# Editing a minibinder against a Bacillus terminase protein

The target is a terminase large subunit domain-containing protein from the Bacillus cereus group, possibly just one domain of it. Its site spans helices, strands and loops, mixing hydrophobic and charged residues.

Target sequence: MKASSKNLPTVEDIQREIARRDYYEYVCYVHEGRYKKAPHSEFVGRIIQEAMDKKKQMNAGEIQMENQYIAINMPPRHSKSMTITETLPSYYLGNFPEERVIEISYSDTFARLFGKKNKEKVKQYGADLFDIHISKESSAHDEWLLDNEIGGMISRGVLSGITGMGADLMIIDDPIKNREEADSETHRGKIWDEWIDSFSTRLHPGAIVILILTRWHEDDLQGGC

The starting minibinder has 63 residues: MRREIEISDDETPSLREALRAAIRFAVDPEDPEESRRALEEDSGLRVTVEQDGDVTVYTFSPR

In silico complex, binder last:
């Protein structure tokens, strides 16, 4: 590609290119004003961008393949789902269209919602940003492929199991819903040990695993939800 | 044609320990360096920590 082209990019071309290259800008772009920028969400966006940049270097053979495990702890009501779970899979598949995303939520209902949200973003923005399209044959909310029939997303509740499948990106979205479950250390530990054993053997080399957990403080519980 | 990639069992115990450790310490971010060290001891992995306001991020990698 020669840099001396006579055609200058339009404002729309520039906006799309920014959204292609920077995950946090993509989040802002696809939410179209429903998303409020904040330092904490920009920080999270940077961490995620760095993981994907490293994944690109690994895929190119520039550095040694290694899995990346990222635990993100944040208070409730910090837009974690808009910043990560309902948005990142669509961006990831735009950049890695032959890879697989597994999303795990507390329930099948939440998993189906997050699968739907990402599928809708591919439908609405995927062609223009990444030249990706949803498969006509495999397009269920909780399990869909791109039209290359290779890359795709599977979303499941923690109790449903995902045996026999591999992931290049795994997102585990916050299973703790309230203060009582957060304070029950023994109960939480037993449930999560069994759950982790079910999914942890299914990572492809170089996988990115993002664990999203809610941090509760006494101040967070004053005045209720 | 889809390629099948064998999943390495060598990563399984470290991933399980990393996730278990992160869950155990998710509610107490009083000292990020102390938490980082505790997570390293529990997981057997190298752990770095970054914090910005109320958000804390732990990154686990092989030693």
């Amino acid at each position: 590609m020669k840099a001396s082209s006579k055609n200058l990019p339009t404002v729309e071309d520039i906006q799309r290119e920014i959204a292609r290259r920077d995950y946090y800008e993509y989040v802002c772009y696809v939410h179209e004003g429903r998303y409020k920028k904040a330092p904490h969400s920009e920080f999270v966006g940077r961490i995620i961008q760095e993981a994907m940049d490293k994944k690109k270097q690994m895929n190119a053979g520039e550095i040694q393949m290694e899995n990346q495990y990222i635990a993100i702890n944040m208070p409730p009501r910090h837009s974690k789902s808009m910043t990560i779970t309902e948005t990142l899979p669509s961006y990831y598949l735009g950049n890695f269209p032959e890879e697989r995303v597994i999303e795990i939520s507390y329930s099948d209902t939440f998993a189906r919602l997050f699968g739907k949200k990402n599928k809708e973003k591919v439908k609405q923005y995927g062609a223009d940003l990444f030249d990706i399209h949803i498969s006509k044959e495999s397009s269920a909310h909780d399990e869909w492929l791109l039209d290359n029939e290779i890359g795709g997303m599977i979303s499941r509740g923690v109790l449903s199991g995902i045996t026999g499948m591999g992931a290049d990106l795994m997102i585990i979205d916050d299973p703790i819903k309230n203060r009582e479950e957060a304070d029950s250390e023994t109960h939480r530990g037993k449930i999560w040990d069994e759950w982790i054993d079910s999914f942890s053997t299914r990572l492809h080399p170089g996988a990115i695993v993002i664990l999203i957990l809610t941090r509760w403080h006494e101040d967070d519980l004053q005045g209720g939800c | 044609m889809r390629r099948e990639i064998e999943i390495s069992d060598d990563e399984t115990p470290s991933l399980r320990e990393a996730l278990r450790a992160a869950i155990r310490f998710a509610v107490d971010p009083e000292d990020p360096e102390e938490s980082r060290r505790a997570l390293e001891e529990d997981s057997g992995l190298r752990v770095t920590v970054e914090q910005d306001g109320d958000v804390t991020v732990y990154t686990f990698s092989p030693r």

All structures and binding effects here are computed rather than measured, so experiments might disagree. Each trial edits the template, meaning the best design so far.

## Trial 1: Arg16Val + Ile23Val

Q: Following Arg16Val + Ile23Val, how does the binder compare with the template?

A: It is predicted to bind comparably. In the binder's first helix, Val16 gives up arginine's salt bridge to target Asp197 and its contact with target Ile196. Binder Val23 keeps target Trp192 but exchanges Arg188 and Leu213 for Leu211. The pose shifts, perhaps offsetting the losses, and neither edit is kept.

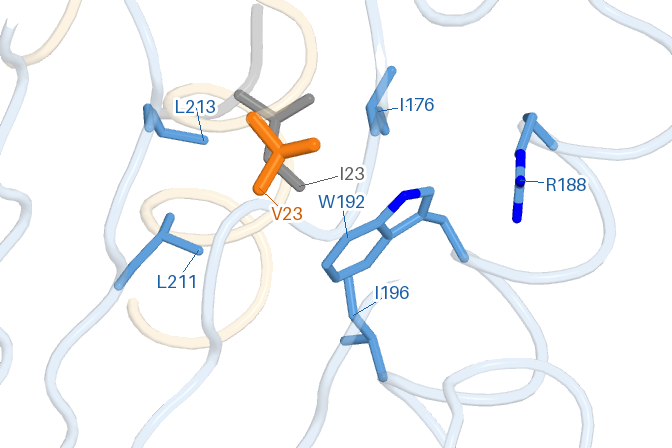
Ile23Val near target Trp192, Leu211 and Leu213, with the old side chain gray, the new one orange and target residues blue. Here and below, any dashes link polar atoms that lie close in one sampled model; the text goes by what most predictions agree on, which may be fewer bonds.

## Trial 2: Asp52Val + Thr59Arg

Q: Should Asp52Val + Thr59Arg be avoided?

A: No, it boosts predicted binding. On the binder's first strand, Val52 keeps target Phe43 and adds Pro39, a nonpolar patch that plausibly suits valine better than charged aspartate. On the second strand, Thr59 only grazes the target, whereas Arg59 forms a salt bridge with target Glu50. The pose also moves, and either edit could be responsible. Both enter the template.

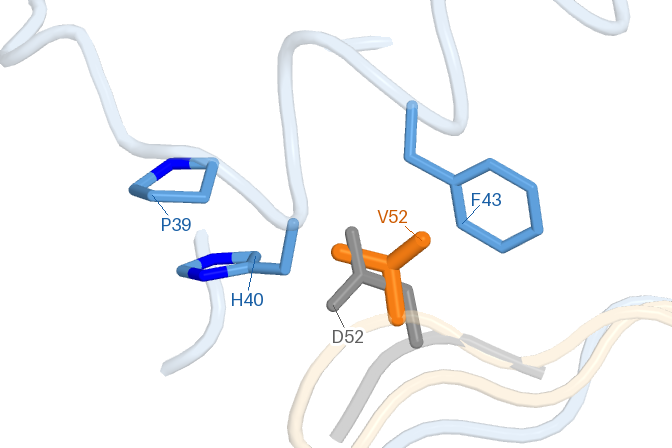
Asp52Val beside target Pro39, His40 and Phe43.

## Trial 3: Ala26Arg

Q: True or false: Ala26Arg would cost the binder some binding.

A: False; predicted binding is retained. In this binder loop, alanine makes only glancing contacts. Arginine forms a salt bridge with target Asp174, rests against Ile176 and hydrogen bonds to the Thr214 backbone. The cost of immobilizing a long, charged side chain may cancel these gains. The template keeps alanine.

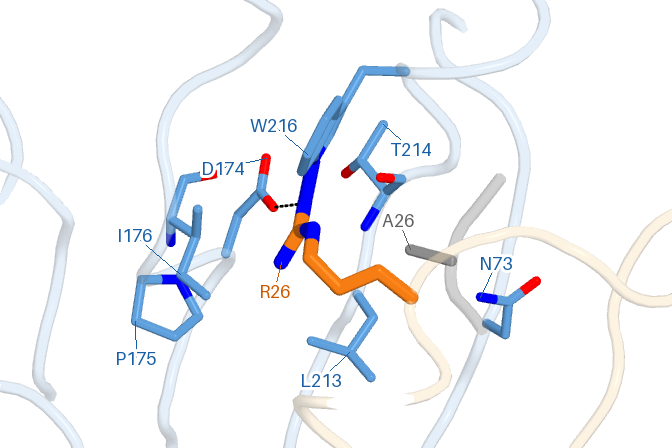
Ala26Arg near target Asp174, Ile176 and Thr214.

## Trial 4: Gln51Pro + Asp54Trp

Q: After Gln51Pro + Asp54Trp, does the binder attach better than before?

A: No, it is predicted to attach less well. In the loop between the binder's strands, Trp54 keeps target Pro75 and adds His78, but loses a backbone hydrogen bond to target Arg215. Binder Pro51 makes no lasting contact, and neighboring Val52 loses target Pro39. Proline may distort the first strand, though the two effects cannot be separated. Both edits are dropped.

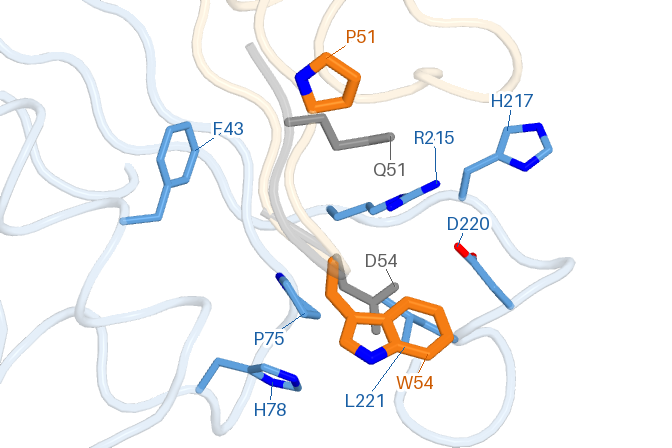
Gln51Pro + Asp54Trp with target Phe43, Pro75, His78 and Arg215.

## Trial 5: Ser14Thr + Leu15Phe

Q: How does binding compare with the template after Ser14Thr + Leu15Phe?

A: It is predicted to be better. In the binder's helix, Thr14 reaches target Tyr69, where serine has no stable partner. Binder Phe15 keeps leucine's contacts with target Tyr69 and Phe199 and adds Ile172, Ser200 and Val209. The ring probably fills this largely hydrophobic pocket more completely, although threonine may contribute too. Both edits carry forward.

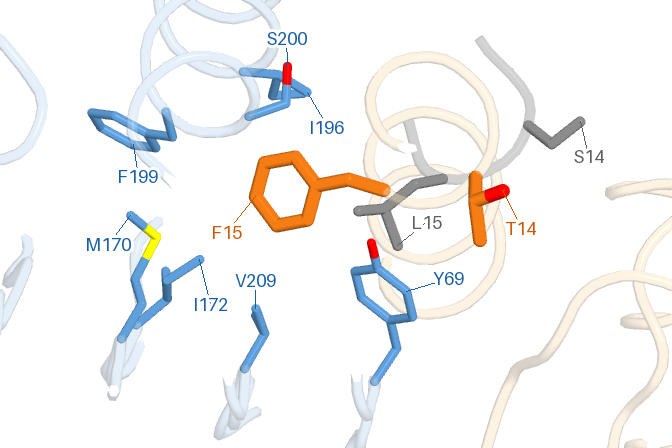
Ser14Thr + Leu15Phe among target Tyr69, Ile172, Phe199 and Val209.

## Trial 6: Ala18Leu + Asp54Val

Q: Is Ala18Leu + Asp54Val a pair to avoid?

A: Yes, predicted binding drops. Leu18 in the binder's helix presses more closely against target Tyr69, and binder Val54 adds target His78 while preserving aspartate's contacts. Elsewhere, binder Arg20 loses its salt bridge to target Asp193. That loss may outweigh the extra packing, but the contacts give no clear explanation. The template stands.

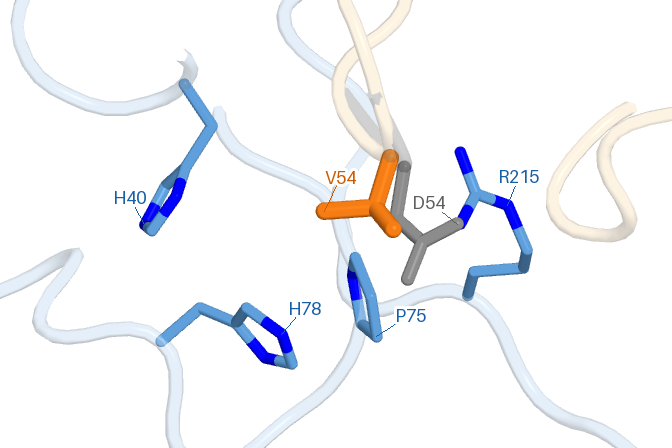
Asp54Val beside target Pro75, His78 and Arg215.

## Trial 7: Glu6Lys + Phe15Gln

Q: True or false: Glu6Lys + Phe15Gln would cost some binding.

A: True, the prediction is weaker binding. Binder Gln15 holds only target Tyr69, giving up the rest of phenylalanine's pocket, and binder Glu11 loses its hydrogen bond to that tyrosine. Binder loop position 6 has little contact either way. A polar amide in a hydrophobic pocket is therefore the likelier cause, though it is not tested alone. Neither edit stays.

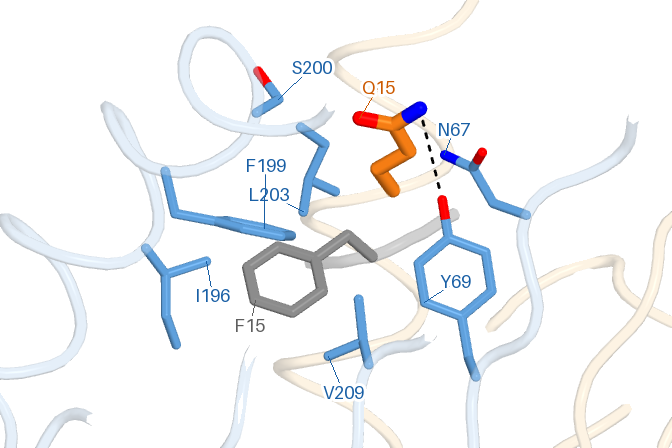
Phe15Gln among target Tyr69, Phe199, Ser200 and Val209.

## Trial 8: Val55Asn + Val57Asn

Q: Does Val55Asn + Val57Asn help the binder attach?

A: No, it is predicted to attach far less well. On the template's second strand, Val55 sits against target His40, Phe43 and Met74, and Val57 against target Phe43, Ile47 and Ile72. With both asparagines, the binder cannot be placed reliably, so its new contacts are unknown. This mostly greasy surface probably offers buried amides too few hydrogen bond partners. The valines remain.

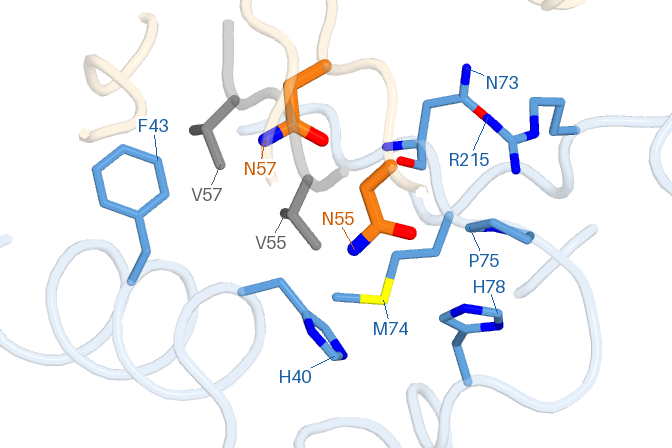
Val55Asn + Val57Asn with target His40, Phe43 and Met74.

## Trial 9: Ala22Ser + Phe60Arg

Q: Following Ala22Ser + Phe60Arg, how does the binder measure up to the template?

A: It is predicted to bind far worse. Ser22 in the binder's helix skims target Ala71, Leu211 and Leu213, as alanine does. Arg60 on the second strand keeps the backbone hydrogen bond with target Tyr69 and leans against that residue, while binder Glu11 loses its bond to it. Added polarity near nonpolar surfaces may hurt, but these modest changes do not explain so large a drop. Both edits are discarded.

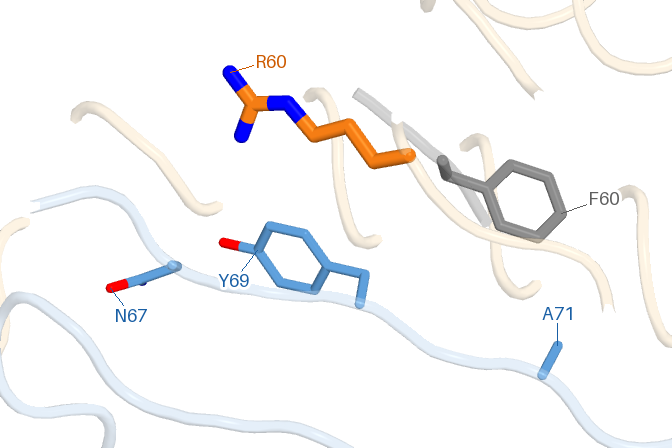
Phe60Arg near target Asn67, Tyr69 and Ala71.

## Trial 10: Val57Ala

Q: Should Val57Ala be avoided?

A: Not necessarily; it is predicted to be neutral. Binder Ala57 loses target Ile72 but still meets Phe43 and Ile47. This strand position apparently tolerates a smaller side chain that stays nonpolar. The template keeps valine.

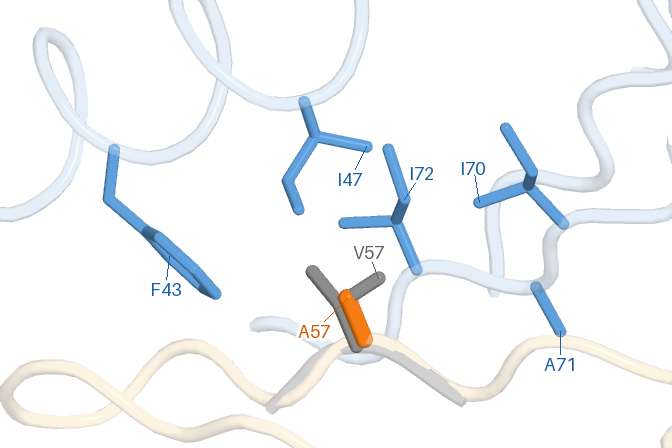
Val57Ala against target Phe43, Ile47 and Ile72.

## Trial 11: Pro29Leu + Phe60Ile

Q: True or false: Pro29Leu + Phe60Ile would weaken binding.

A: True, some computed binding is lost. In a binder loop, Leu29 gives up proline's contact with target Arg215. Binder Ile60 preserves the backbone pairing with target Tyr69, but binder Glu11 again loses its hydrogen bond there. Either edit could be at fault, and neither is kept.

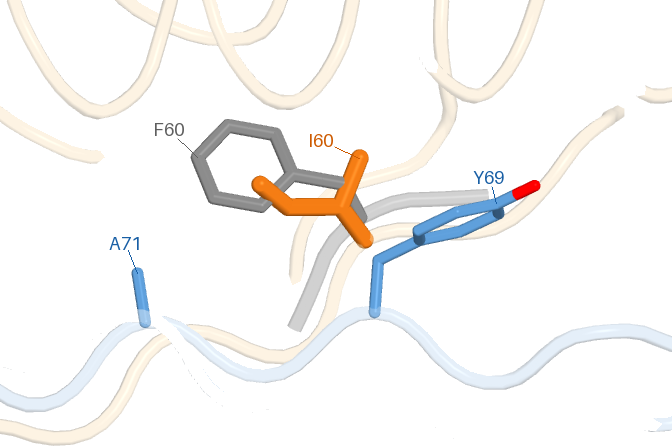
Phe60Ile beside target Tyr69 and Ala71.

## Trial 12: Phe60Val

Q: With Phe60Val alone, does the binder attach better than before?

A: No, it is expected to attach less well. The backbone bond to target Tyr69 survives, but binder Glu11 loses its hydrogen bond, and binder Arg59 comes close to the similarly charged target Arg46. This isolated edit suggests that phenylalanine matters indirectly, perhaps by holding nearby binder residues in position. The template is unchanged.

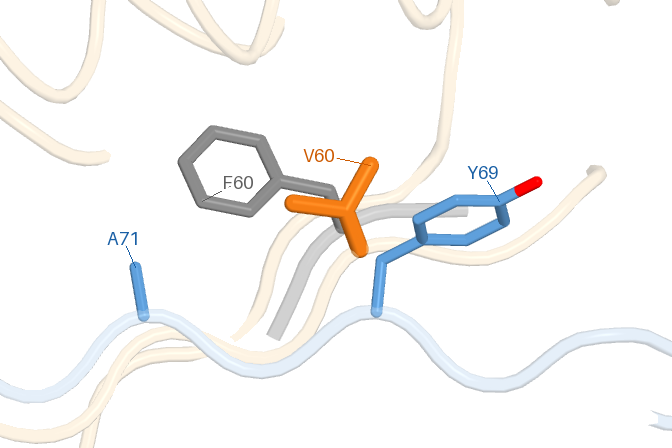
Phe60Val beside target Tyr69 and Ala71.

## Trial 13: Ile5Leu + Val27Glu

Q: How does Ile5Leu + Val27Glu compare with the template?

A: Modelled binding is comparable. Both edits lie in binder loops that make little contact at these positions. Leu5 now brushes target Pro205, and Glu27 lies against target Arg179 without forming a salt bridge. These contacts seem too peripheral to matter, and neither edit is adopted.

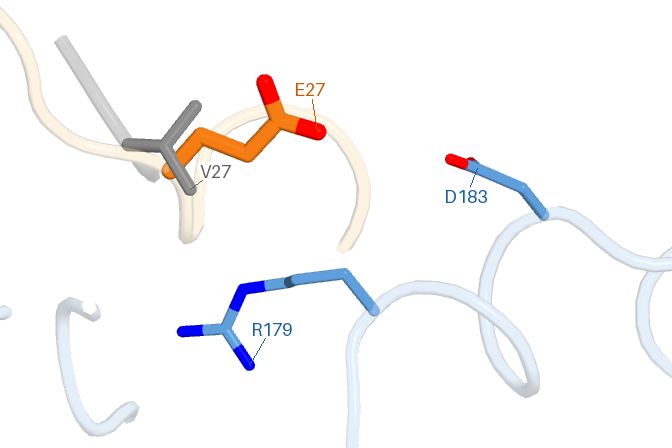
Val27Glu near target Arg179 and Asp183.

## Trial 14: Arg59Ala + Phe60Leu

Q: Should a designer avoid Arg59Ala + Phe60Leu?

A: Yes, computed binding falls. Binder Ala59 cannot form the salt bridge with target Glu50, while binder Leu60 keeps the backbone bond and nestles against target Tyr69. The missing charge pair, the missing aromatic ring or both could explain the decline. Arg59 and Phe60 stay in the template.

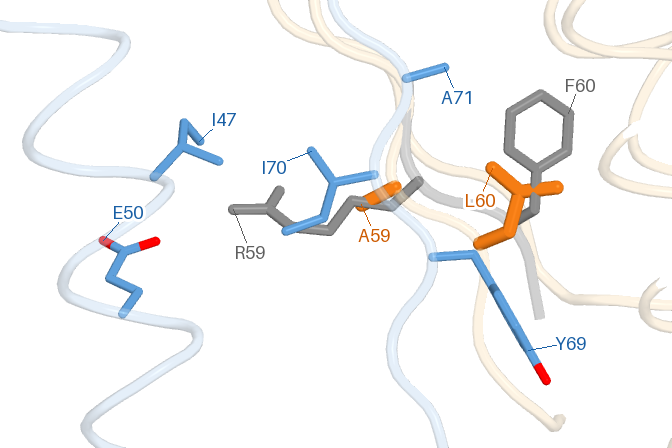
Arg59Ala + Phe60Leu with target Ile47, Glu50 and Tyr69.

## Trial 15: Ala26Pro

Q: True or false: Ala26Pro would cost the binder some binding.

A: False; it gains predicted binding. In the current template, Ala26 has no lasting target contact, and proline only grazes target Arg179. The pose shifts, and binder Pro29 and Asp54 both lose their contacts with target Arg215. The contacts do not explain the gain, though proline may stiffen the loop in a favorable shape. The edit joins the template.

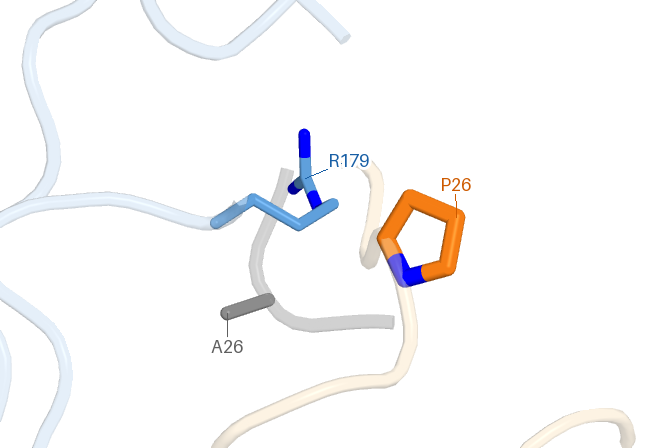
Ala26Pro near target Arg179, with the old binder laid onto the new pose.

## Trial 16: Glu4Ser + Leu19Gln

Q: After Glu4Ser + Leu19Gln, does the binder attach better?

A: No, it is predicted to attach about as before. Binder loop position 4 has no steady partner either way. In the helix, Gln19 loosens leucine's packing against target Ile172, Trp192, Ile196 and Leu211, while binder Glu11 gains contact with target Tyr69. Why the lost hydrophobic packing costs so little is unclear. Neither edit carries forward.

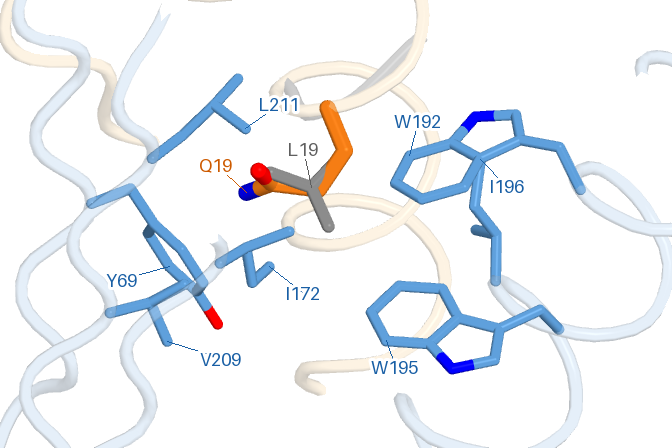
Leu19Gln among target Ile172, Trp192, Ile196 and Leu211.

## Trial 17: Asp54Glu

Q: Following Asp54Glu, how does binding compare with the template?

A: The prediction is about the same. The binder's longer loop side chain keeps target Pro75 and forms a salt bridge with target Arg215. The backbone hydrogen bond to that arginine returns, as does its contact with binder Pro29. Competition from water may limit the value of these polar gains. The template keeps aspartate.

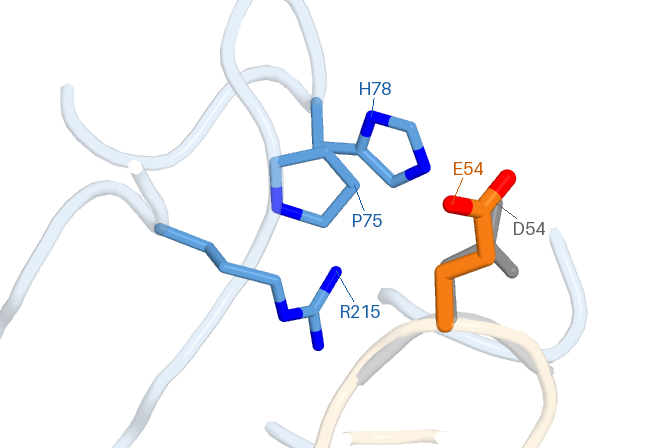
Asp54Glu beside target Pro75, His78 and Arg215.

## The final design: Ser14Thr + Leu15Phe + Ala26Pro + Asp52Val + Thr59Arg

The best design is the template from trial 15, which includes the edits from trials 2 and 5. It is predicted to bind far better than the start, with a confidently modelled interface.

Final sequence: MRREIEISDDETPTFREALRAAIRFPVDPEDPEESRRALEEDSGLRVTVEQVGDVTVYRFSPR

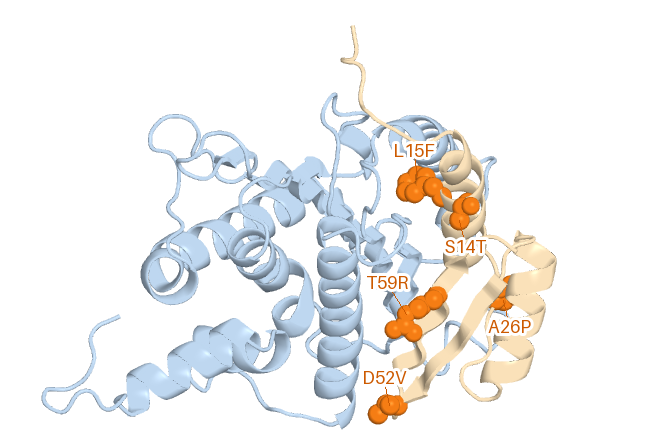
The final complex, with the target pale blue, the binder pale orange and side chains that differ from the start as orange spheres.

## What this target wants from a binder

The predictions favor a binder strand whose residues 56, 58 and 60 pair with the backbone of target Asn73, Ala71 and Tyr69. They favor nonpolar side chains at binder positions 52, 55 and 57 around target Phe43, with alanine sufficient at 57, and a positive residue at 59 facing target Glu50. Phenylalanine is preferred at binder position 60, and proline at loop position 26.

On the binder's helix, the favored design places Thr14 against target Tyr69 and an aromatic ring at 15 in the adjoining pocket, though that evidence comes from paired edits. Binder Leu19 and Ile23 cover target Trp192, while binder Arg16, Arg20 and Arg24 meet the target's acidic Asp193 and Asp197. Binder positions 16, 19 and 23 tolerate the replacements tried.

The predictions argue against making binder positions 55 and 57 polar together, replacing Phe60 and, less certainly, putting a polar residue at 15 or proline at 51. Extra salt bridges from the binder's loops bring no clear predicted benefit.